Side-chain swaps in a minibinder against the arginine repressor

Our target is the arginine repressor from Xanthomonadales, possibly just one domain of it.

Here is the target sequence: MARTAADLDQTLLELISNDRISDQFELQAALAKAGKVVSQPTLSRHLTRLGISKRNGRYAPPGDGSPGATAVLSAPPNLIVLRTKPGFANAVAAVLDHQPLPGQAGTIAGDDTVFIALREGHALQTLIDAARLRFLDEP

And here is the starting minibinder: MTKKERRALILGLRAGSSENFGAEYEEYKNYAKENGVDIEKISKRVNKILDKYFGYYPEDDDEEKIEEKLDKLNEVIEKLQ

Folding the sequences together gives this model.
């Protein structure tokens, strides 16, 4: 019984890690192909329990190293502000250092806040949209 | 939406909400193939509707709440017929 639940969980985590799966119906189909049949109410409960959410347009496992933001705000003319959970701003900044957003000139991170400066000649809205896609969770 | 697309939508909604997903999903796929329905298009619409009811499931939802959501989904399916 515990092994069967862990087997479903493991299959689920493997699928979302190996494939770009963007919605629950698609995930149900992938699970069924792997021999795991679940209804959407059951699947949704497992996704919630495991802390799986969509980010960058696909399901991502919990603790996959992808830190999140709670809000993305504009501060015109050339700054955007990311709010994070307390203590998590540095993790977001590390992602930004490794994979800069379009037009990113630099960042400053506090405890729960990251400022991102826009480089001259780039659109603030493009930076906002990219930050939202990368760091905000989707249902 | 064509009549064939509506029937495919109904089949997809039934499959997604069913504990017998595997068999019902095969029925859905077969219907779409036999009737020239763009299954990717309809599957996105199926997911949008199902996500409205089951896209977020807090751990404190009990079986009664789940049945209520299923009842509301069944009302949607009945209206499509």
């Amino acid at each position: 019984m515990a092994r069967t639940a862990a087997d479903l969980d493991q299959t689920l985590l493997e699928l979302i890690s190996n494939d770009r799966i963007s919605d629950q119906f698609e995930l149900q189909a992938a699970l069924a192909k792997a021999g795991k049949v679940v209804s959407q109410p059951t699947l949704s409960r497992h996704l919630t329990r495991l802390g799986i959410s969509k980010r960058n347009g696909r399901y991502a496992p919990p603790g996959d190293g992808s830190p999140g933001a709670t809000a993305v705000l504009s501060a015109p003319p050339n700054l955007i502000v990311l709010r994070t959970k307390p203590g998590f701003a540095n993790a977001v900044a590390a992602v930004l250092d490794h994979q800069p957003l379009p037009g990113q000139a630099g960042t400053i991170a506090g405890d729960d806040t990251v400022f991102i400066a826009l480089r001259e000649g780039h659109a603030l809205q493009t930076l906002i949209d990219a930050a939202r896609l990368r760091f905000l969770d989707e249902p | 939406m064509t009549k064939k697309e509506r029937r495919a939508l109904i089949l997809g909604l039934r499959a997604g909400s069913s504990e017998n997903f595997g068999a019902e999903y095969e029925e859905y796929k077969n219907y779409a193939k036999e009737n020239g329905v763009d299954i990717e298009k309809i599957s996105k619409r199926v997911n949008k509707i199902l996500d409205k009811y089951f896209g977020y499931y807090p751990e404190d939802d009990d079986e009664e709440k789940i049945e209520e959501k299923l009842d509301k989904l069944n009302e949607v399916i009945e209206k499509l017929q």

The structures are computed, not measured, and so is every verdict on whether a swap helps, harms or maintains binding.

We begin with G16K, taking the starting design as the reference. Binder Gly16, in helix 1, makes backbone hydrogen bonds to the target's Gln28 and to the backbone of its Gln40. The predicted consequence is greatly weakened binding. The variant finds no convincing position on the target. Backbone bonds require a close approach, which probably leaves no room for lysine.

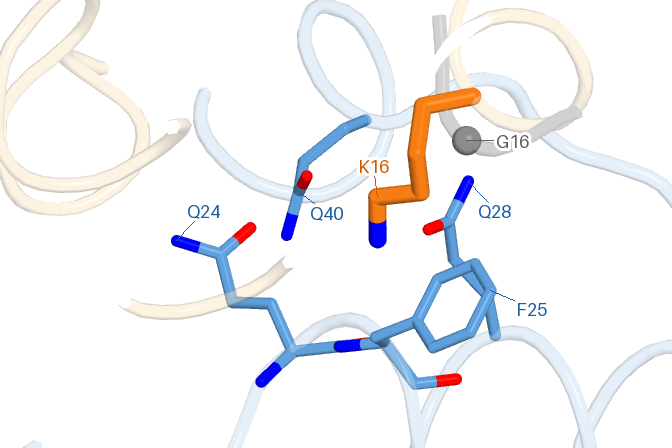
G16K is laid onto the reference pose near target Gln24, Phe25, Gln28 and Gln40, with the old side chain gray, the new one orange and target residues blue. Dashes in these pictures mark polar contacts in a single prediction; the description keeps to bonds found in a majority of the models.

Now take G16L+G55S. Alongside the same glycine, this changes binder Gly55, a loop residue that grazes target Gln24 and Ser44. Carrying these swaps, the modelled complex appears far less stable than the reference. Its arrangement is uncertain. Leucine may crowd position 16, though we cannot separate its effect from the serine's.

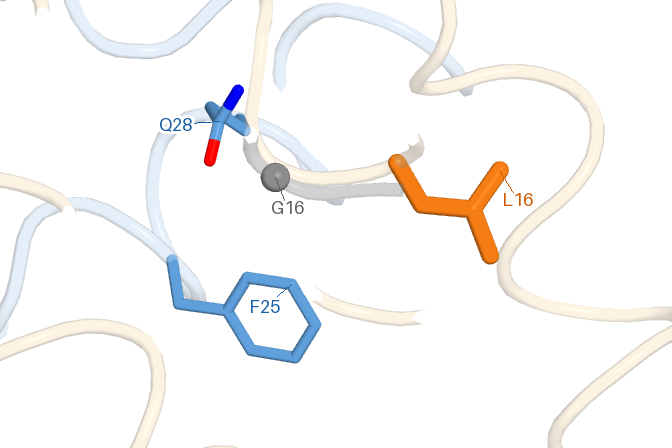
G16L is overlaid on the reference pose beside target Phe25 and Gln28.

In G22D+P58R, binder Gly22 of helix 2 lightly touches target Val37, and the loop's Pro58 brushes target Thr48. If this pair is tested, it is expected to come out far behind the reference. No reliable pose emerges. Aspartate beside a nonpolar valine could be costly, as could losing proline's rigidity.

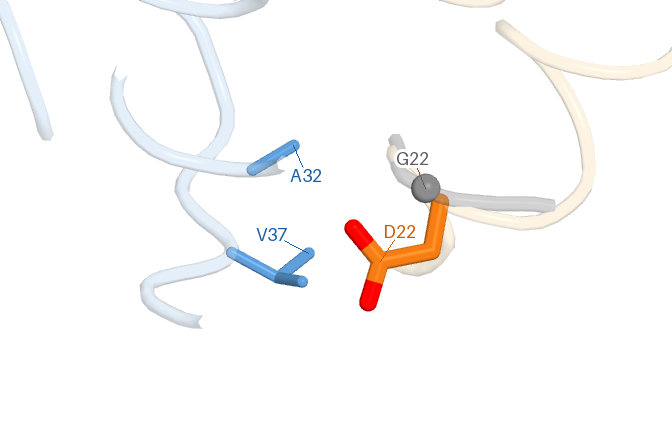
G22D is placed on the reference pose with target Ala32 and Val37.

G16F puts an aromatic ring on the binder position that hydrogen-bonds to target Gln28 and Gln40. Should this swap be made, recognition of the target is predicted to deteriorate sharply. The binder has no clear placement. Lysine and phenylalanine have now each done badly here alone, which points to size as the likely problem.

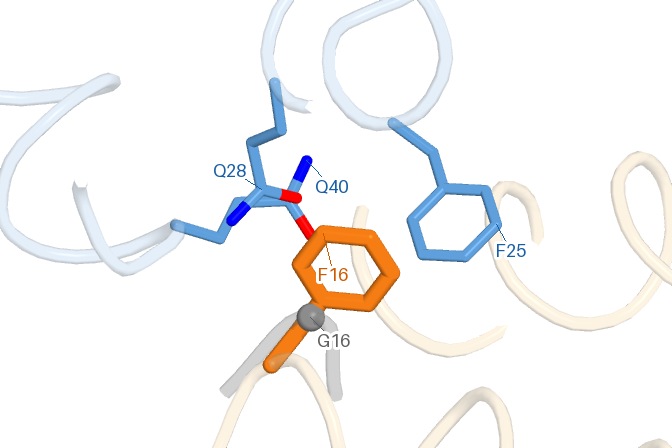
G16F is superimposed on the reference pose among target Phe25, Gln28 and Gln40.

Next comes G16K+V46A+E75K. Besides Gly16, it alters binder Val46, which rests against target Phe25 from helix 3, and Glu75 in helix 4, which has no lasting target contact. The computed consequence is much weaker binding. The pose is unresolved. G16K does this alone, so we learn only that the other swaps do not rescue it.

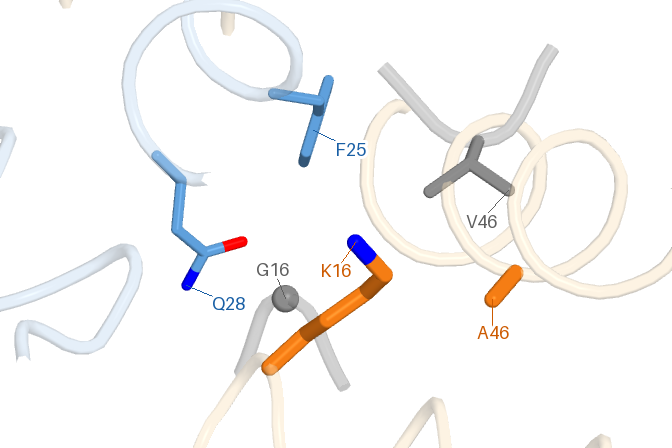
G16K and V46A are shown with target Phe25 and Gln28.

F21H+Y28W+Y57H changes three binder rings. In helix 2, Phe21 lies against target Phe25, Gln28, Ala29 and Ala32, and Tyr28 also meets Phe25. In the loop, Tyr57 contacts target Ser44 and Arg45 and bonds to Thr48 through its backbone. With these swaps, the predicted complex looks much less stable than the reference. We get no trustworthy contacts. Polar histidine may suit the largely nonpolar patch poorly, but any of the three could be responsible.

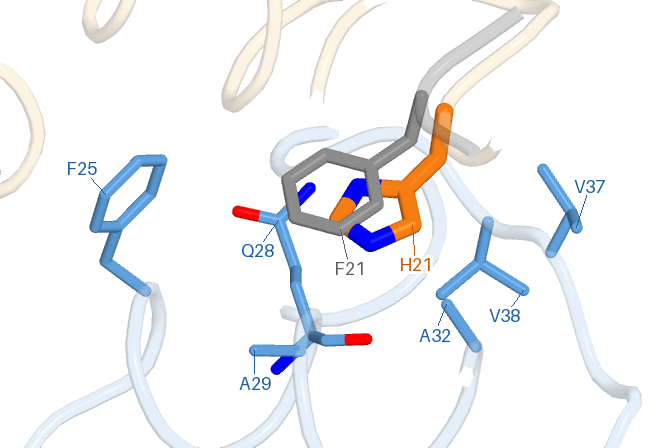
F21H is laid onto the reference pose, facing target Phe25, Gln28, Ala29, Ala32, Val37 and Val38.

Consider S18L. Binder Ser18 sits in the loop after helix 1, just reaching target Val38 and Ser39. If tested, this variant should, by prediction, finish far behind the reference. It has no dependable binding mode. Such slight contacts do not explain the loss; perhaps the turn needs a small or polar residue.

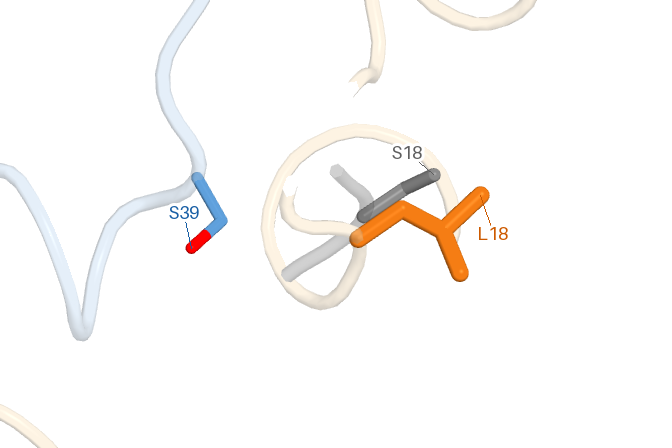
S18L is overlaid on the reference pose next to target Ser39.

With G12F we return to binder helix 1, where Gly12 skims target Phe25. Should the ring be added, recognition is expected to deteriorate severely. The model cannot place the binder with confidence. Two phenylalanines can pack well together, but here the glycine probably supplies the space that the target's ring occupies.

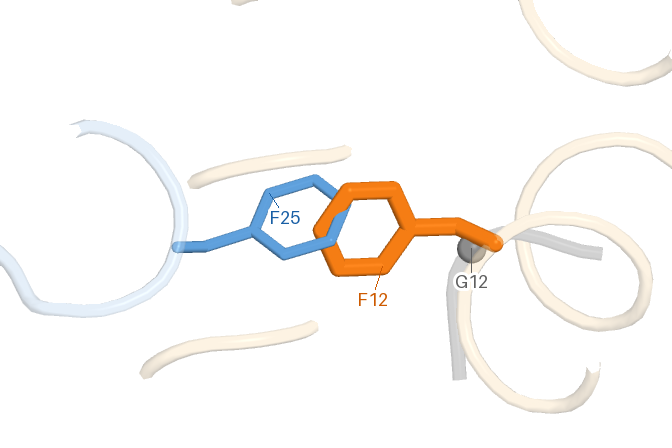
G12F is placed on the reference pose beside target Phe25.

In Y25S+Y56W, binder Tyr25 of helix 2 leans on target Phe25 and Ala29, while the loop's Tyr56 makes no persistent contact. The predicted consequence is a large loss of binding. No clear pose remains. Serine would strip away nonpolar cover from target Phe25, a plausible cause, although the tryptophan may contribute.

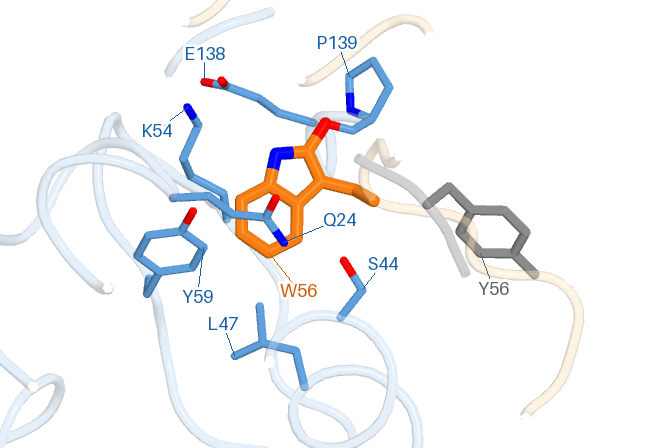
Y56W appears with target Gln24, Ser44, Leu47, Lys54, Tyr59, Glu138 and Pro139.

Now we have N30K+L50M+E59D. On the binder, Asn30 in helix 2 lacks a steady partner, Leu50 in helix 3 presses against target Gln40, and the loop's Glu59 grazes target Thr48 and Arg49. Carrying all three, the computed complex appears far less stable than the reference. Its geometry is uncertain, and the old contacts offer no clear explanation.

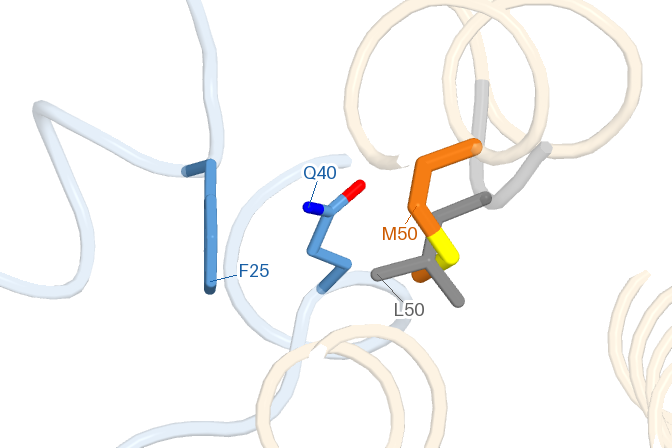
L50M is shown with target Phe25 and Gln40.

S17G+F21V+E59D combines that same binder Glu59 swap with changes at Ser17, which brushes target Ser39 from helix 1, and Phe21, which spans target Phe25, Gln28, Ala29 and Ala32. If this set is tested, we predict it will trail the reference badly. The binder is not reliably positioned. Valine probably cannot cover the ring's patch, and glycine may loosen the helix, but neither is isolated.

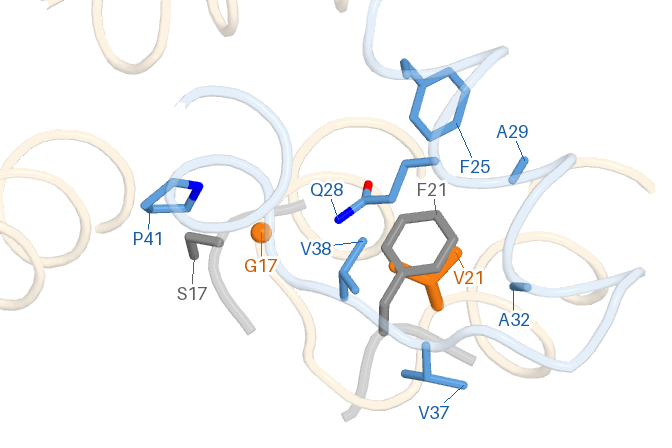
F21V and S17G are drawn with target Phe25, Gln28, Ala29, Ala32, Val37, Val38 and Pro41.

L70E alters a leucine in binder helix 4 that only just meets target Pro41. Should it be made, predicted recognition falls off steeply. No credible pose is found. A charge may be unwelcome beside the proline, or the leucine may help hold the binder's own helices together.

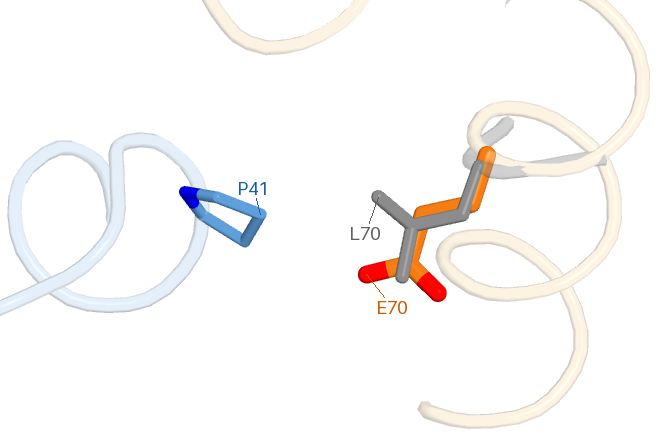
L70E is shown near target Pro41.

In G22M+E59D+I66L, binder Gly22 grazes target Val37, Glu59 brushes target Thr48 and Arg49, and Ile66 in helix 4 sits against target Pro41. The modelled consequence is greatly weakened binding. The placement is again doubtful. Methionine could be too long for its gap, but E59D has now appeared in three poor variants, never alone, so the cause stays open.

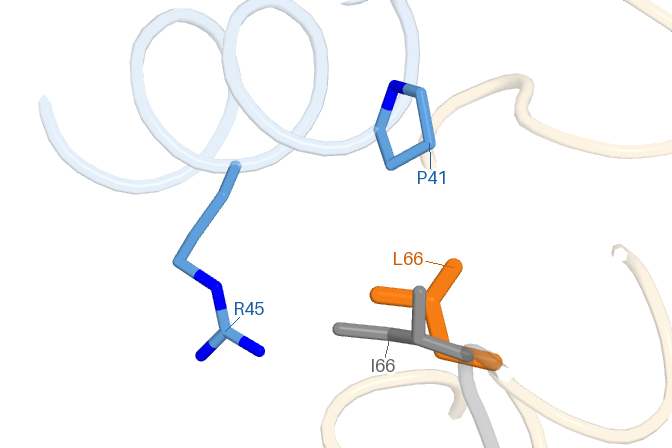
I66L is laid onto the reference pose by target Pro41 and Arg45.

L50G removes the binder side chain that presses on target Gln40. Carrying it, the modelled complex appears more stable than the reference. Gly50 hardly reaches the glutamine, but the neighbouring binder Asp51 gains a hydrogen bond to it. Removing bulk apparently lets this polar target residue find a polar partner, which the long methionine tried earlier might also have obstructed. This variant becomes the reference.

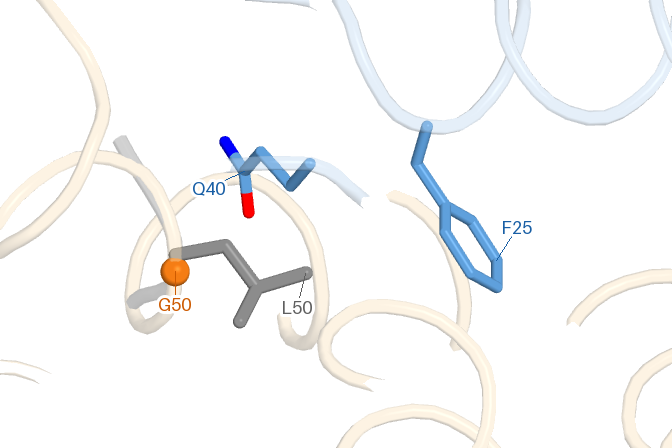
L50G is shown with target Phe25 and Gln40.

On that background comes G22A+I39E+P58S. Binder Gly22 lightly touches target Ala32 and Val37, while Ile39 in helix 3 and Pro58 in the loop now have no steady target contact. If tested, this variant is expected to come out ahead of the reference. Ala22 nestles against Val37, and Glu39 and Ser58 make no lasting contact. A methyl group may fill a gap unsuited to aspartate or methionine, and alanine favors a helix, but the credit belongs to the set. All three swaps enter the reference.

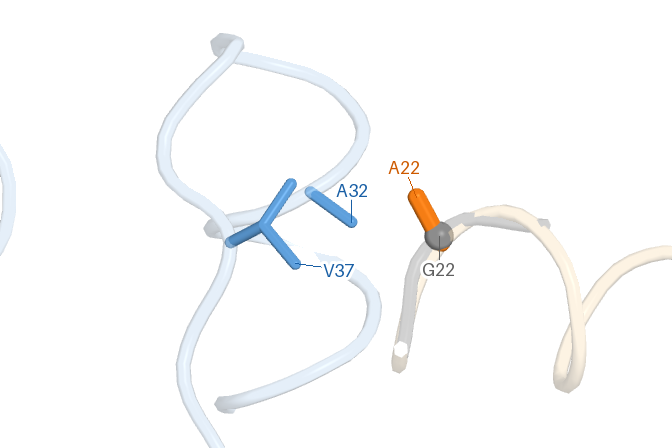
G22A is drawn with target Ala32 and Val37.

Then we take Y56R+Y57L, in the binder loop after helix 3. In the current reference, Tyr56 rests on target Pro139. Tyr57 lies against target Ser44, Arg45 and Thr48, with a hydrogen bond to Arg45 and a backbone bond to Thr48. Should both swaps be made, recognition is predicted to improve.

Arg56 keeps the Pro139 contact. Leu57 gives up the bond to Arg45 but fits against Pro41, Ser44 and Arg45, and its backbone bonds to both Ser44 and Thr48. Elsewhere on the binder, Gly55 gains a backbone bond to target Ser44 and Ile66 now meets target Pro41, while Phe54 loses its backbone bond to target Gln24. Leucine may let the loop seat more snugly, and arginine may suit the target's acidic tail, although no salt bridge is seen. We cannot separate the two, and both are kept.

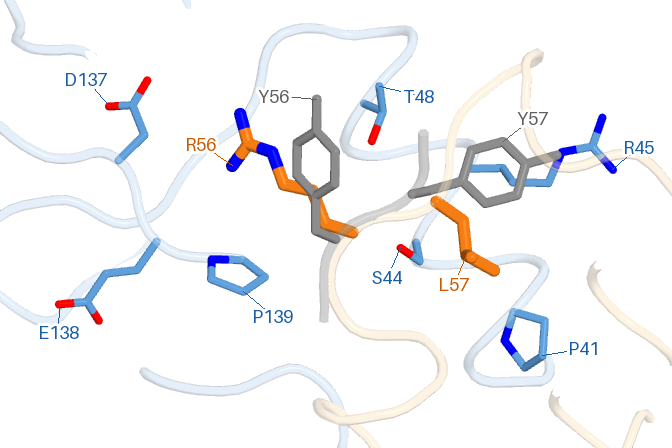
Y57L and Y56R are shown with target Pro41, Ser44, Arg45, Thr48, Asp137, Glu138 and Pro139.

That gives us the best design overall, carrying G22A+I39E+L50G+Y56R+Y57L+P58S. It is predicted to bind far better than the start, and its interface is modelled with confidence.

Its sequence is: MTKKERRALILGLRAGSSENFAAEYEEYKNYAKENGVDEEKISKRVNKIGDKYFGRLSEDDDEEKIEEKLDKLNEVIEKLQ

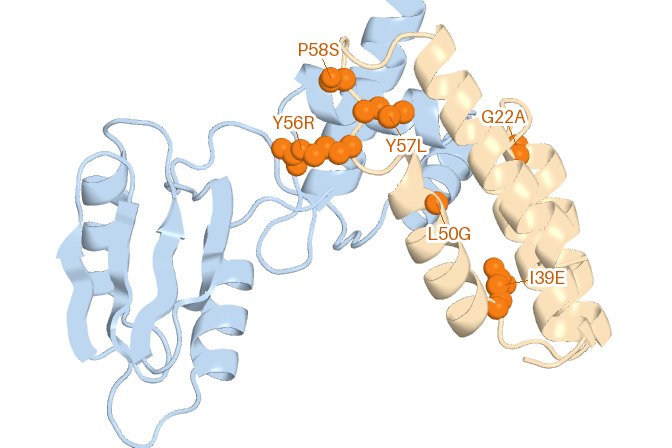
The whole final complex has the target in pale blue and the binder in pale orange, with side chains that differ from the start as orange spheres.

So what does this target want? The predictions favor a largely aromatic cradle around its Phe25, built from binder Phe21, Tyr25, Tyr28, Ser43, Val46 and Asn47, with the asparagine also bonding to the target backbone. They favor glycine at binder positions 12 and 16, where a close approach seems essential, and at 50, which lets Asp51 reach target Gln40. Alanine at binder position 22 fits target Val37, and Glu19 supplies hydrogen bonds to target Ser39 and Thr42.

Around target Pro41, the predictions favor nonpolar binder side chains at Phe54, Leu57 and Ile66, with the loop's backbone bonding to target Gln24, Ser44 and Thr48, and binder Arg56 resting on target Pro139. They argue against bulk at binder positions 12 and 16, leucine at 18 and glutamate at 70, and, less directly, against shrinking the rings at 21 and 25. Even where a residue hardly touches this target, there may be little freedom to change it.